Side-chain choices in a minibinder against nucleoside 2-deoxyribosyltransferase

A phenylalanine on a helix marks this site on nucleoside 2-deoxyribosyltransferase from Bacteroidota, alongside a helical stretch that mixes hydrophobic and acidic residues. Nothing here has been measured: all structures and effects on binding are computed.

Target sequence: MAKIYVASSWRNVFQQDVVNILRDLGHEVYDFKNPPHGNGGFKWSDIDPNWQYWTTAQYREALNHPIAQKGFDSDFNGMQWADVCVMVLPCGRSANTEAGWMKGAGKRVMVYSPKKEEPELMYKIYDFISDSMFRINDEINRV

Starting 65-residue minibinder: MKRSRVVINGFVVIQYIDDDGEEVVVIAAPLPPSSSEPSPDSSVVDGYRWTVDEDDGRVRYRRVQ

The two are predicted to dock like this:
């Protein structure tokens, strides 16, 4: 039994199967697509429909918007709550930032790569990389 | 993309196939002991024999003809 933060992309179609498998195996899972308070689906357009034209200064200020803060708090609380991160590839900048923070905070990070991906050297900091959820679960359960 | 889910010899196996019929991803995990899902004796599904390596969870299948 572990408390798991699943990091991935909104566009990763495998992420829900990973969440469901981990829950079926007896783990508690934070799923950013379905957070416990029902506020999944943060979009910059909820703050400003013109977000694509933002300057860097506008971007920086937008991070302080109440809508952005609420989305951030949900995910960041999940990251702090969990003892294990399972990062499901392919993914983008958010998932990599989340996994990196969790490793730096002393948590265990597993990389699940169901498809062949270009190697990333900095993943050497993580605890395990596999294309097998069977192997990922074994590592999660390892003391 | 087509998703299918099967149970084989105590394992759940999820397969994704693209629109060209190529396998994209296979996800395998053990069924929990409390699962009520049937675990059939035969590992043959749709003309293929499916096996899951109990050491590393790797899924293999081959046509049984």
């Amino acid at each position: 039994m572990a408390k798991i933060y699943v990091a991935s992309s909104w566009r990763n179609v495998f992420q829900q199967d990973v969440v469901n498998i981990l829950r079926d195996l007896g783990h508690e899972v934070y799923d950013f697509k379905n957070p416990p308070h029902g506020n999944g689906g943060f979009k910059w357009s909820d703050i400003d429909p013109n977000w694509q034209y933002w300057t860097t200064a506008q971007y920086r200020e937008a991070l302080n918007h109440p809508i952005a803060q609420k989305g951030f708090d949900s995910d960041f609380n999940g990251m702090q709550w969990a003892d294990v991160c399972v990062m499901v590839l392919p993914c983008g900048r958010s998932a990599n930032t989340e996994a990196g923070w969790m490793k730096g905070a002393g948590k265990r990070v597993m990389v699940y790569s169901p498809k062949k991906e270009e190697p990333e050297l900095m993943y050497k900091i993580y605890d395990f990389i596999s294309d097998s959820m069977f192997r990922i679960n074994d590592e999660i359960n390892r003391v | 993309m087509k998703r299918s889910r099967v149970v084989i010899n105590g394992f759940v196996v999820i397969q994704y196939i693209d629109d060209d019929g190529e396998e994209v991803v296979v996800i395998a995990a053990p069924l929990p002991p409390s699962s009520s899902e049937p675990s059939p004796d035969s590992s043959v599904v749709d003309g293929y024999r499916w096996t899951v390596d109990e050491d590393d969870g790797r899924v293999r299948y081959r046509r049984v003809q």

Initially, binder R3, I14 and Y16 surround target D17, while binder F11 and P30 rest against target F134. Each trial makes substitutions in the baseline, the best binder so far.

What follows from combining R3N, P30M and D56M?

Prediction: The variant ranks far lower and has no reliable pose. In the baseline, R3 forms a salt bridge with target D17, P30 meets target F134, and D56 contacts target S132 and R135. Losing the charge pair may matter, but the substitutions cannot be judged separately.

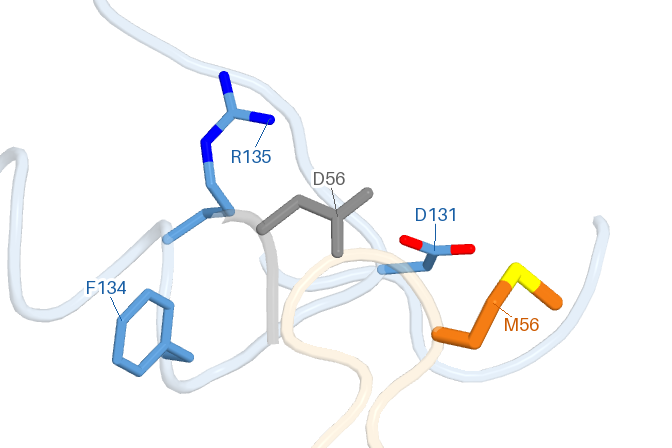
D56M laid onto the earlier pose, with the old side chain gray, the new one orange, and target D131, F134 and R135 blue. Dashes in these pictures mark polar contacts in a single prediction; the description keeps to bonds found in a majority of the models.

How does D18P, in a binder loop, fare?

Prediction: It is predicted to improve binding and joins the baseline. Neither side chain touches the target steadily. Binder I27 trades target M133 for F14 and P114, binder Y16 loses its hydrogen bond to the target V13 backbone, and binder V24 leaves target K115. Proline may stiffen the loop, but the contacts do not explain the gain.

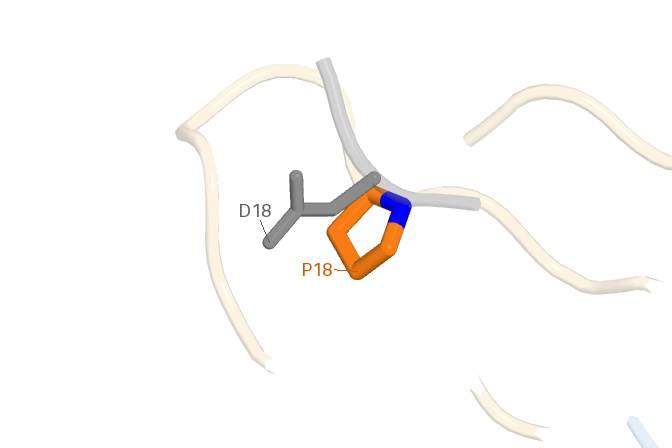
D18P, with no target residue close enough to draw.

What does V12I do in the binder's second strand?

Prediction: The ranking is about the same, so V12 stays. Valine has no steady target contact and isoleucine only grazes target D24, suggesting that the extra carbon finds little to bury.

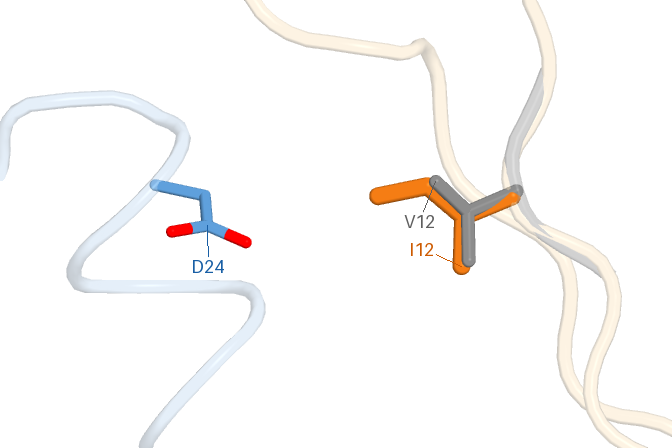
V12I beside target D24.

What is the effect of Y16R, on the same strand?

Prediction: The calculation strongly disfavors it. Tyrosine lies against target V13 and F14 and hydrogen-bonds to target D17, whereas the arginine variant cannot be placed reliably. A positive charge near the aspartate apparently cannot replace the ring and its hydroxyl.

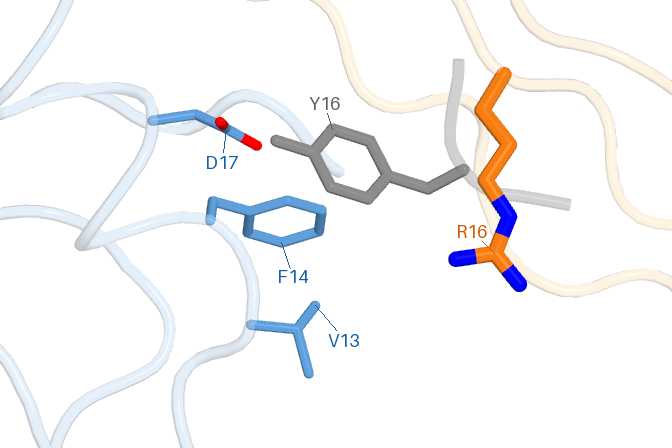
Y16R laid onto the earlier pose, with target V13, F14 and D17.

How does Y16G compare with the baseline?

Prediction: It ranks far lower, with no dependable pose. Glycine has no side chain to cover target F14 or reach target D17, and it may also loosen the strand.

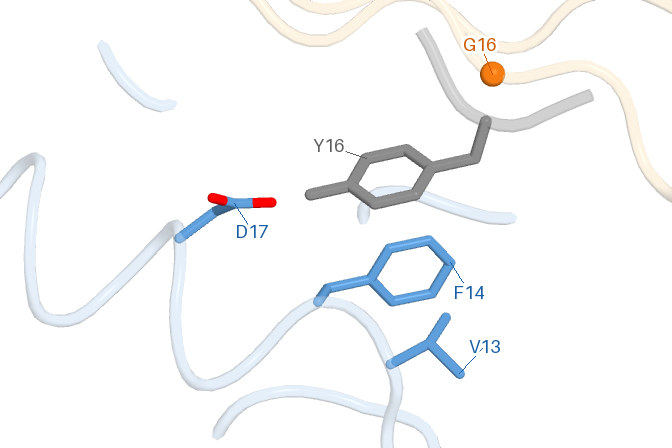
Y16G laid onto the earlier pose, near target V13, F14 and D17.

What happens with F11Q, also in the second strand?

Prediction: It is predicted to impair binding severely. F11 sits against target F134, and with glutamine the binder's placement becomes uncertain. A polar amide is probably a poor replacement in this pairing of aromatic rings.

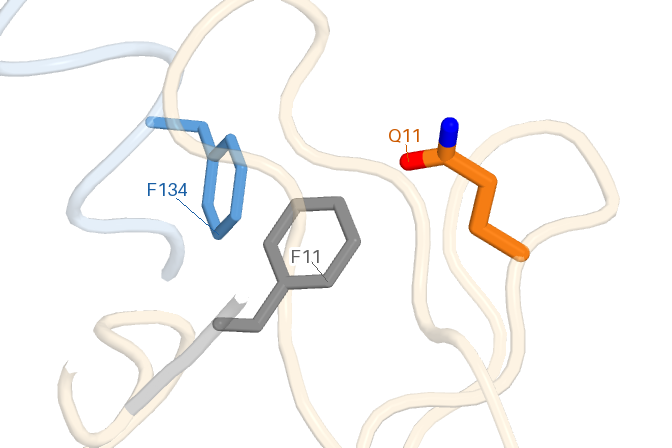
F11Q laid onto the earlier pose, with target F134.

Where does the loop substitution D56N rank?

Prediction: Far higher, and it is carried forward with D18P. Aspartate lightly touches target S132, F134 and R135; asparagine brushes only S132 and F134. Binder I27 regains target M133 in place of P114, while binder Y16 and P30 lose packing with target V13 and L25, respectively. Reducing this acidic loop's negative charge may help, though the contacts do not account for so large a gain.

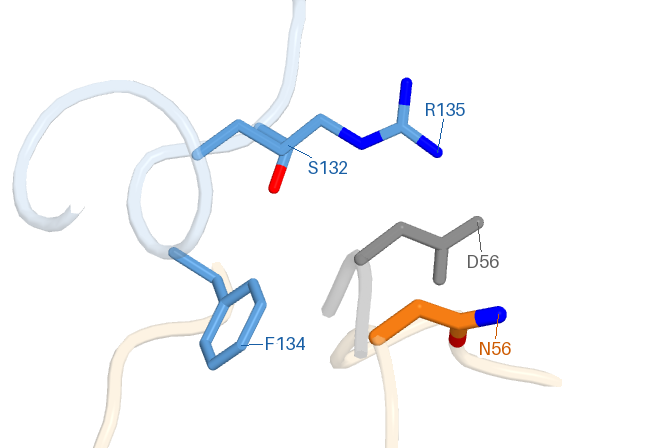
D56N with target S132, F134 and R135.

How does the calculation treat I14R, in the second strand?

Prediction: It is strongly disfavored, and no convincing pose emerges. Isoleucine packs against target D17, which already pairs with binder R3. Another long, charged side chain may crowd that arrangement.

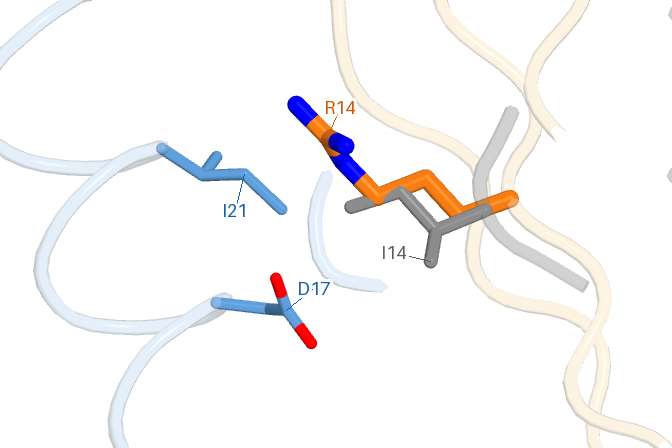
I14R with target D17 and I21.

What comes of F11Q, I14A and V25E together?

Prediction: The combination ranks far lower, without a reliable pose. In the baseline, F11 meets target F134, I14 meets target D17, and V25 nestles against target F14, P114 and K115. Each substitution removes hydrophobic surface, but F11Q is already strongly disfavored alone, so the cost of the others is unknown.

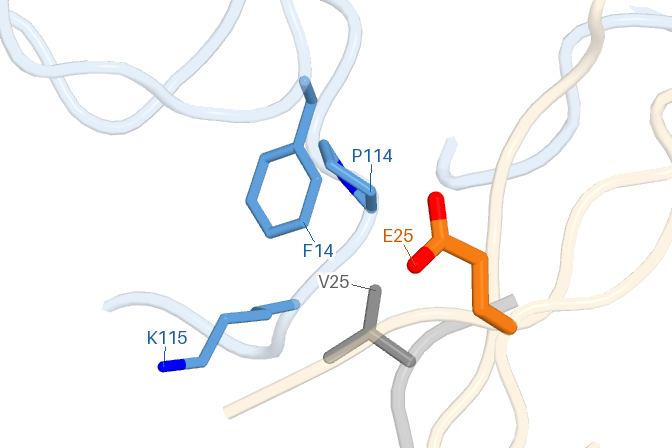
V25E laid onto the earlier pose, with target F14, P114 and K115.

What does P30A do in the third strand?

Prediction: It is predicted to impair binding greatly. Proline packs against target F134, whereas alanine only skims it and target L25. Binder A28 and Y16 pick up target F134 and V13, respectively, and binder I27 shifts from target M133 to P114. These adjustments apparently cannot make up for the proline ring.

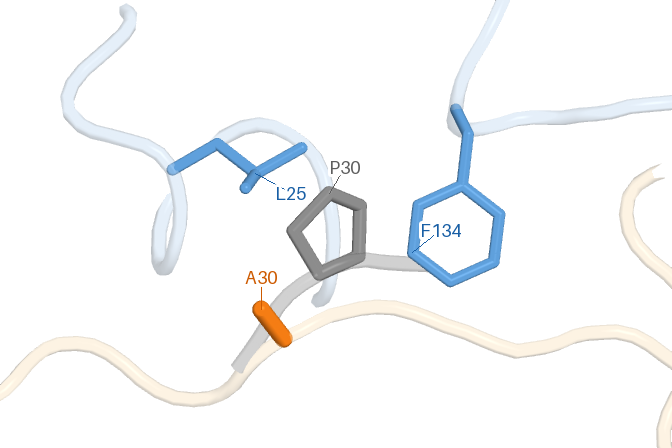
P30A with target L25 and F134.

And P30L, at the same position?

Prediction: It ranks far lower, although leucine keeps the contact with target F134. Binder A28 also reaches F134, binder V12 replaces A29 against target I21, binder P32 leaves target D24, and binder I27 again swaps target M133 for P114. Taken with the alanine result, this suggests that proline's shape or backbone restraint matters more than hydrophobic bulk.

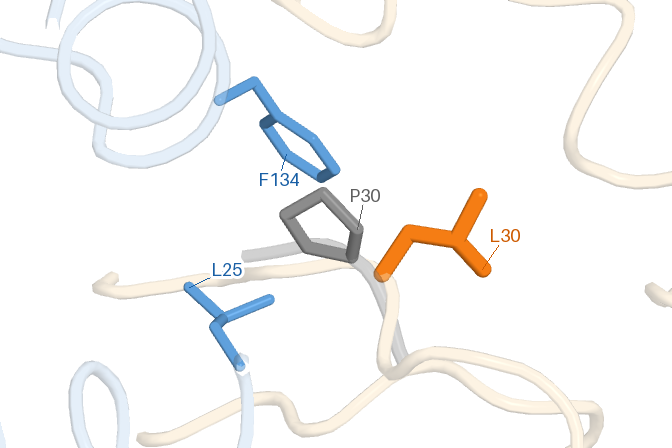
P30L with target L25 and F134.

How does I14N fare?

Prediction: The calculation strongly disfavors it. Asparagine still lies against target D17. Binder Y16 regains target V13, binder P30 regains target L25, and binder I27 moves from target M133 to P114. Since arginine is also disfavored, the position seems to prefer a nonpolar, branched side chain suited to a strand, despite its acidic neighbor.

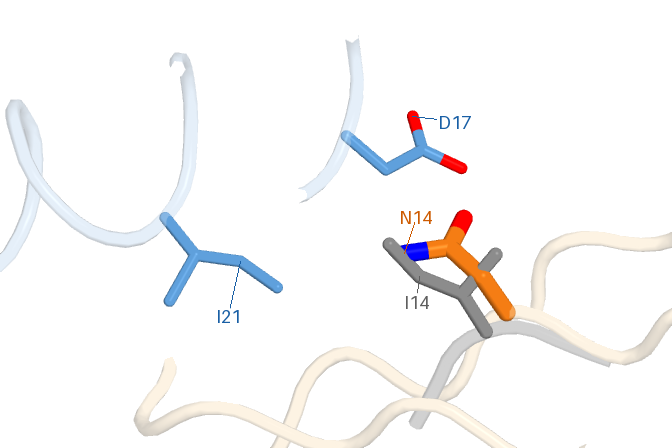
I14N with target D17 and I21.

What is the joint effect of R3N, Y16T and A29V?

Prediction: They are predicted to impair binding severely, leaving the pose unresolved. Asparagine cannot form R3's salt bridge to target D17, and threonine lacks Y16's reach toward target D17 and F14. Valine adds bulk where A29 meets target I21. Any of these could contribute.

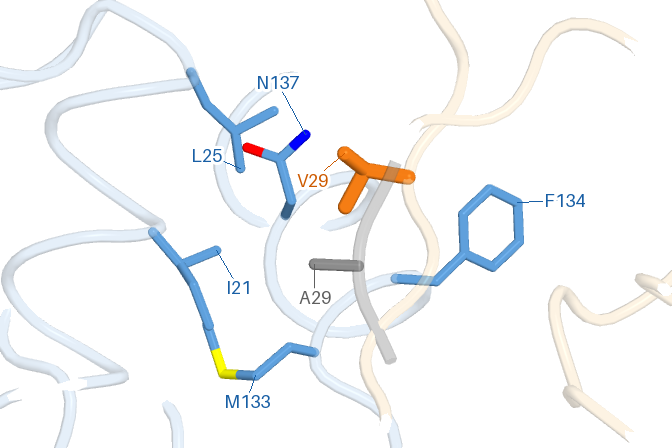
A29V with target I21, L25, M133, F134 and N137.

Where does a variant with R3M, P32R and D55N rank?

Prediction: Far lower, with no trustworthy placement. Methionine removes the charge that pairs with target D17, arginine replaces a loop proline resting on target D24, and D55N alters a residue that only brushes target F134. Every trial replacing R3 fares badly, but none isolates it.

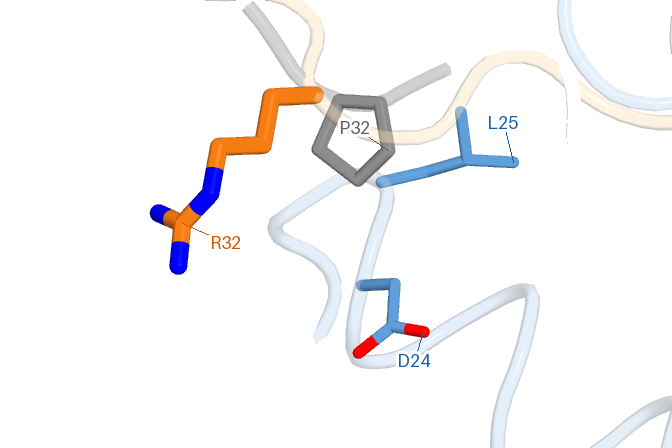
P32R with target D24 and L25.

What happens when Y16L, P30M and P32I are combined?

Prediction: The set is strongly disfavored by the calculation, and its pose is uncertain. Leucine cannot supply Y16's hydrogen bond to target D17, and the prolines facing target F134 and D24 are gone. This agrees with the single substitutions at binder positions 16 and 30, without establishing the role of P32.

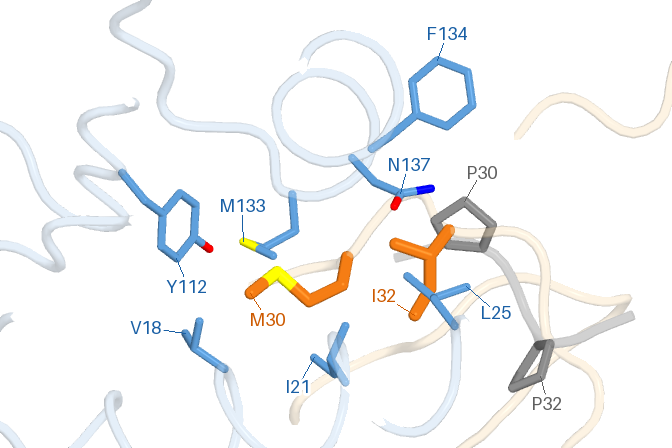
P30M and P32I laid onto the earlier pose, with target residues including I21, L25, M133 and F134.

What results from W50F, D55R and N56D together?

Prediction: The variant ranks higher and becomes the baseline. Binder position 50, in the fifth strand, has no steady target contact either way, and position 55 still only grazes target F134. The restored D56 now packs against F134, which N56 merely brushed. R55 may offset the returning negative charge, consistent with the D56N result, but no substitution can be credited alone.

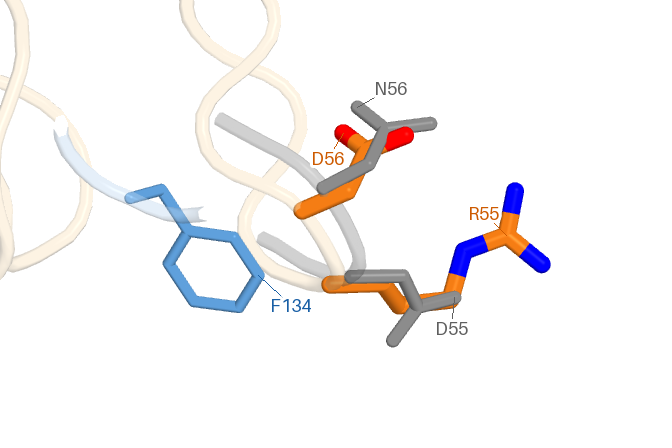
N56D and D55R beside target F134.

The best design overall carries D18P, W50F and D55R. It ranks far higher than the start, and its interface is predicted with confidence.

Final sequence: MKRSRVVINGFVVIQYIPDDGEEVVVIAAPLPPSSSEPSPDSSVVDGYRFTVDERDGRVRYRRVQ

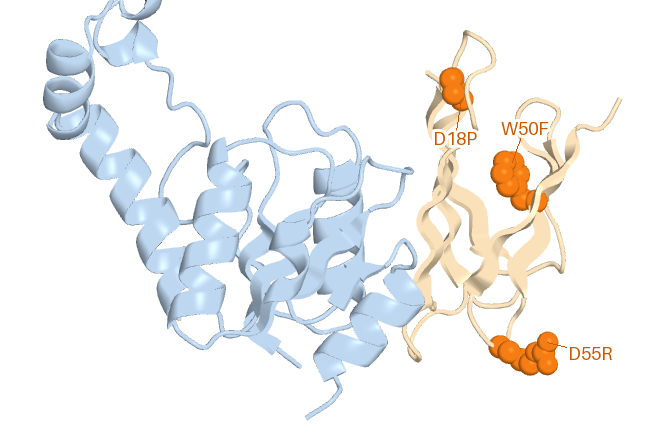
The final complex, with the target pale blue, the binder pale orange, and side chains that differ from the start as orange spheres.

Around target D17, the predictions favor nonpolar I14 on the binder and Y16, which donates a hydrogen bond while covering target F14. At target F134, they favor the binder's aromatic F11 and rigid P30. The best design also keeps the R3 salt bridge to target D17, hydrophobic V25 and I27 against target F14 and its neighbors, small A29 against target I21, and P32 against target D24, although none of these binder positions is varied alone.

Beyond those contacts, the predictions favor proline at binder position 18 and, more tentatively, less negative charge across positions 55 and 56. They disfavor polar replacements for binder F11 or I14, removing the ring of Y16 or P30, and putting arginine at binder position 14 or 16 merely because an aspartate lies nearby.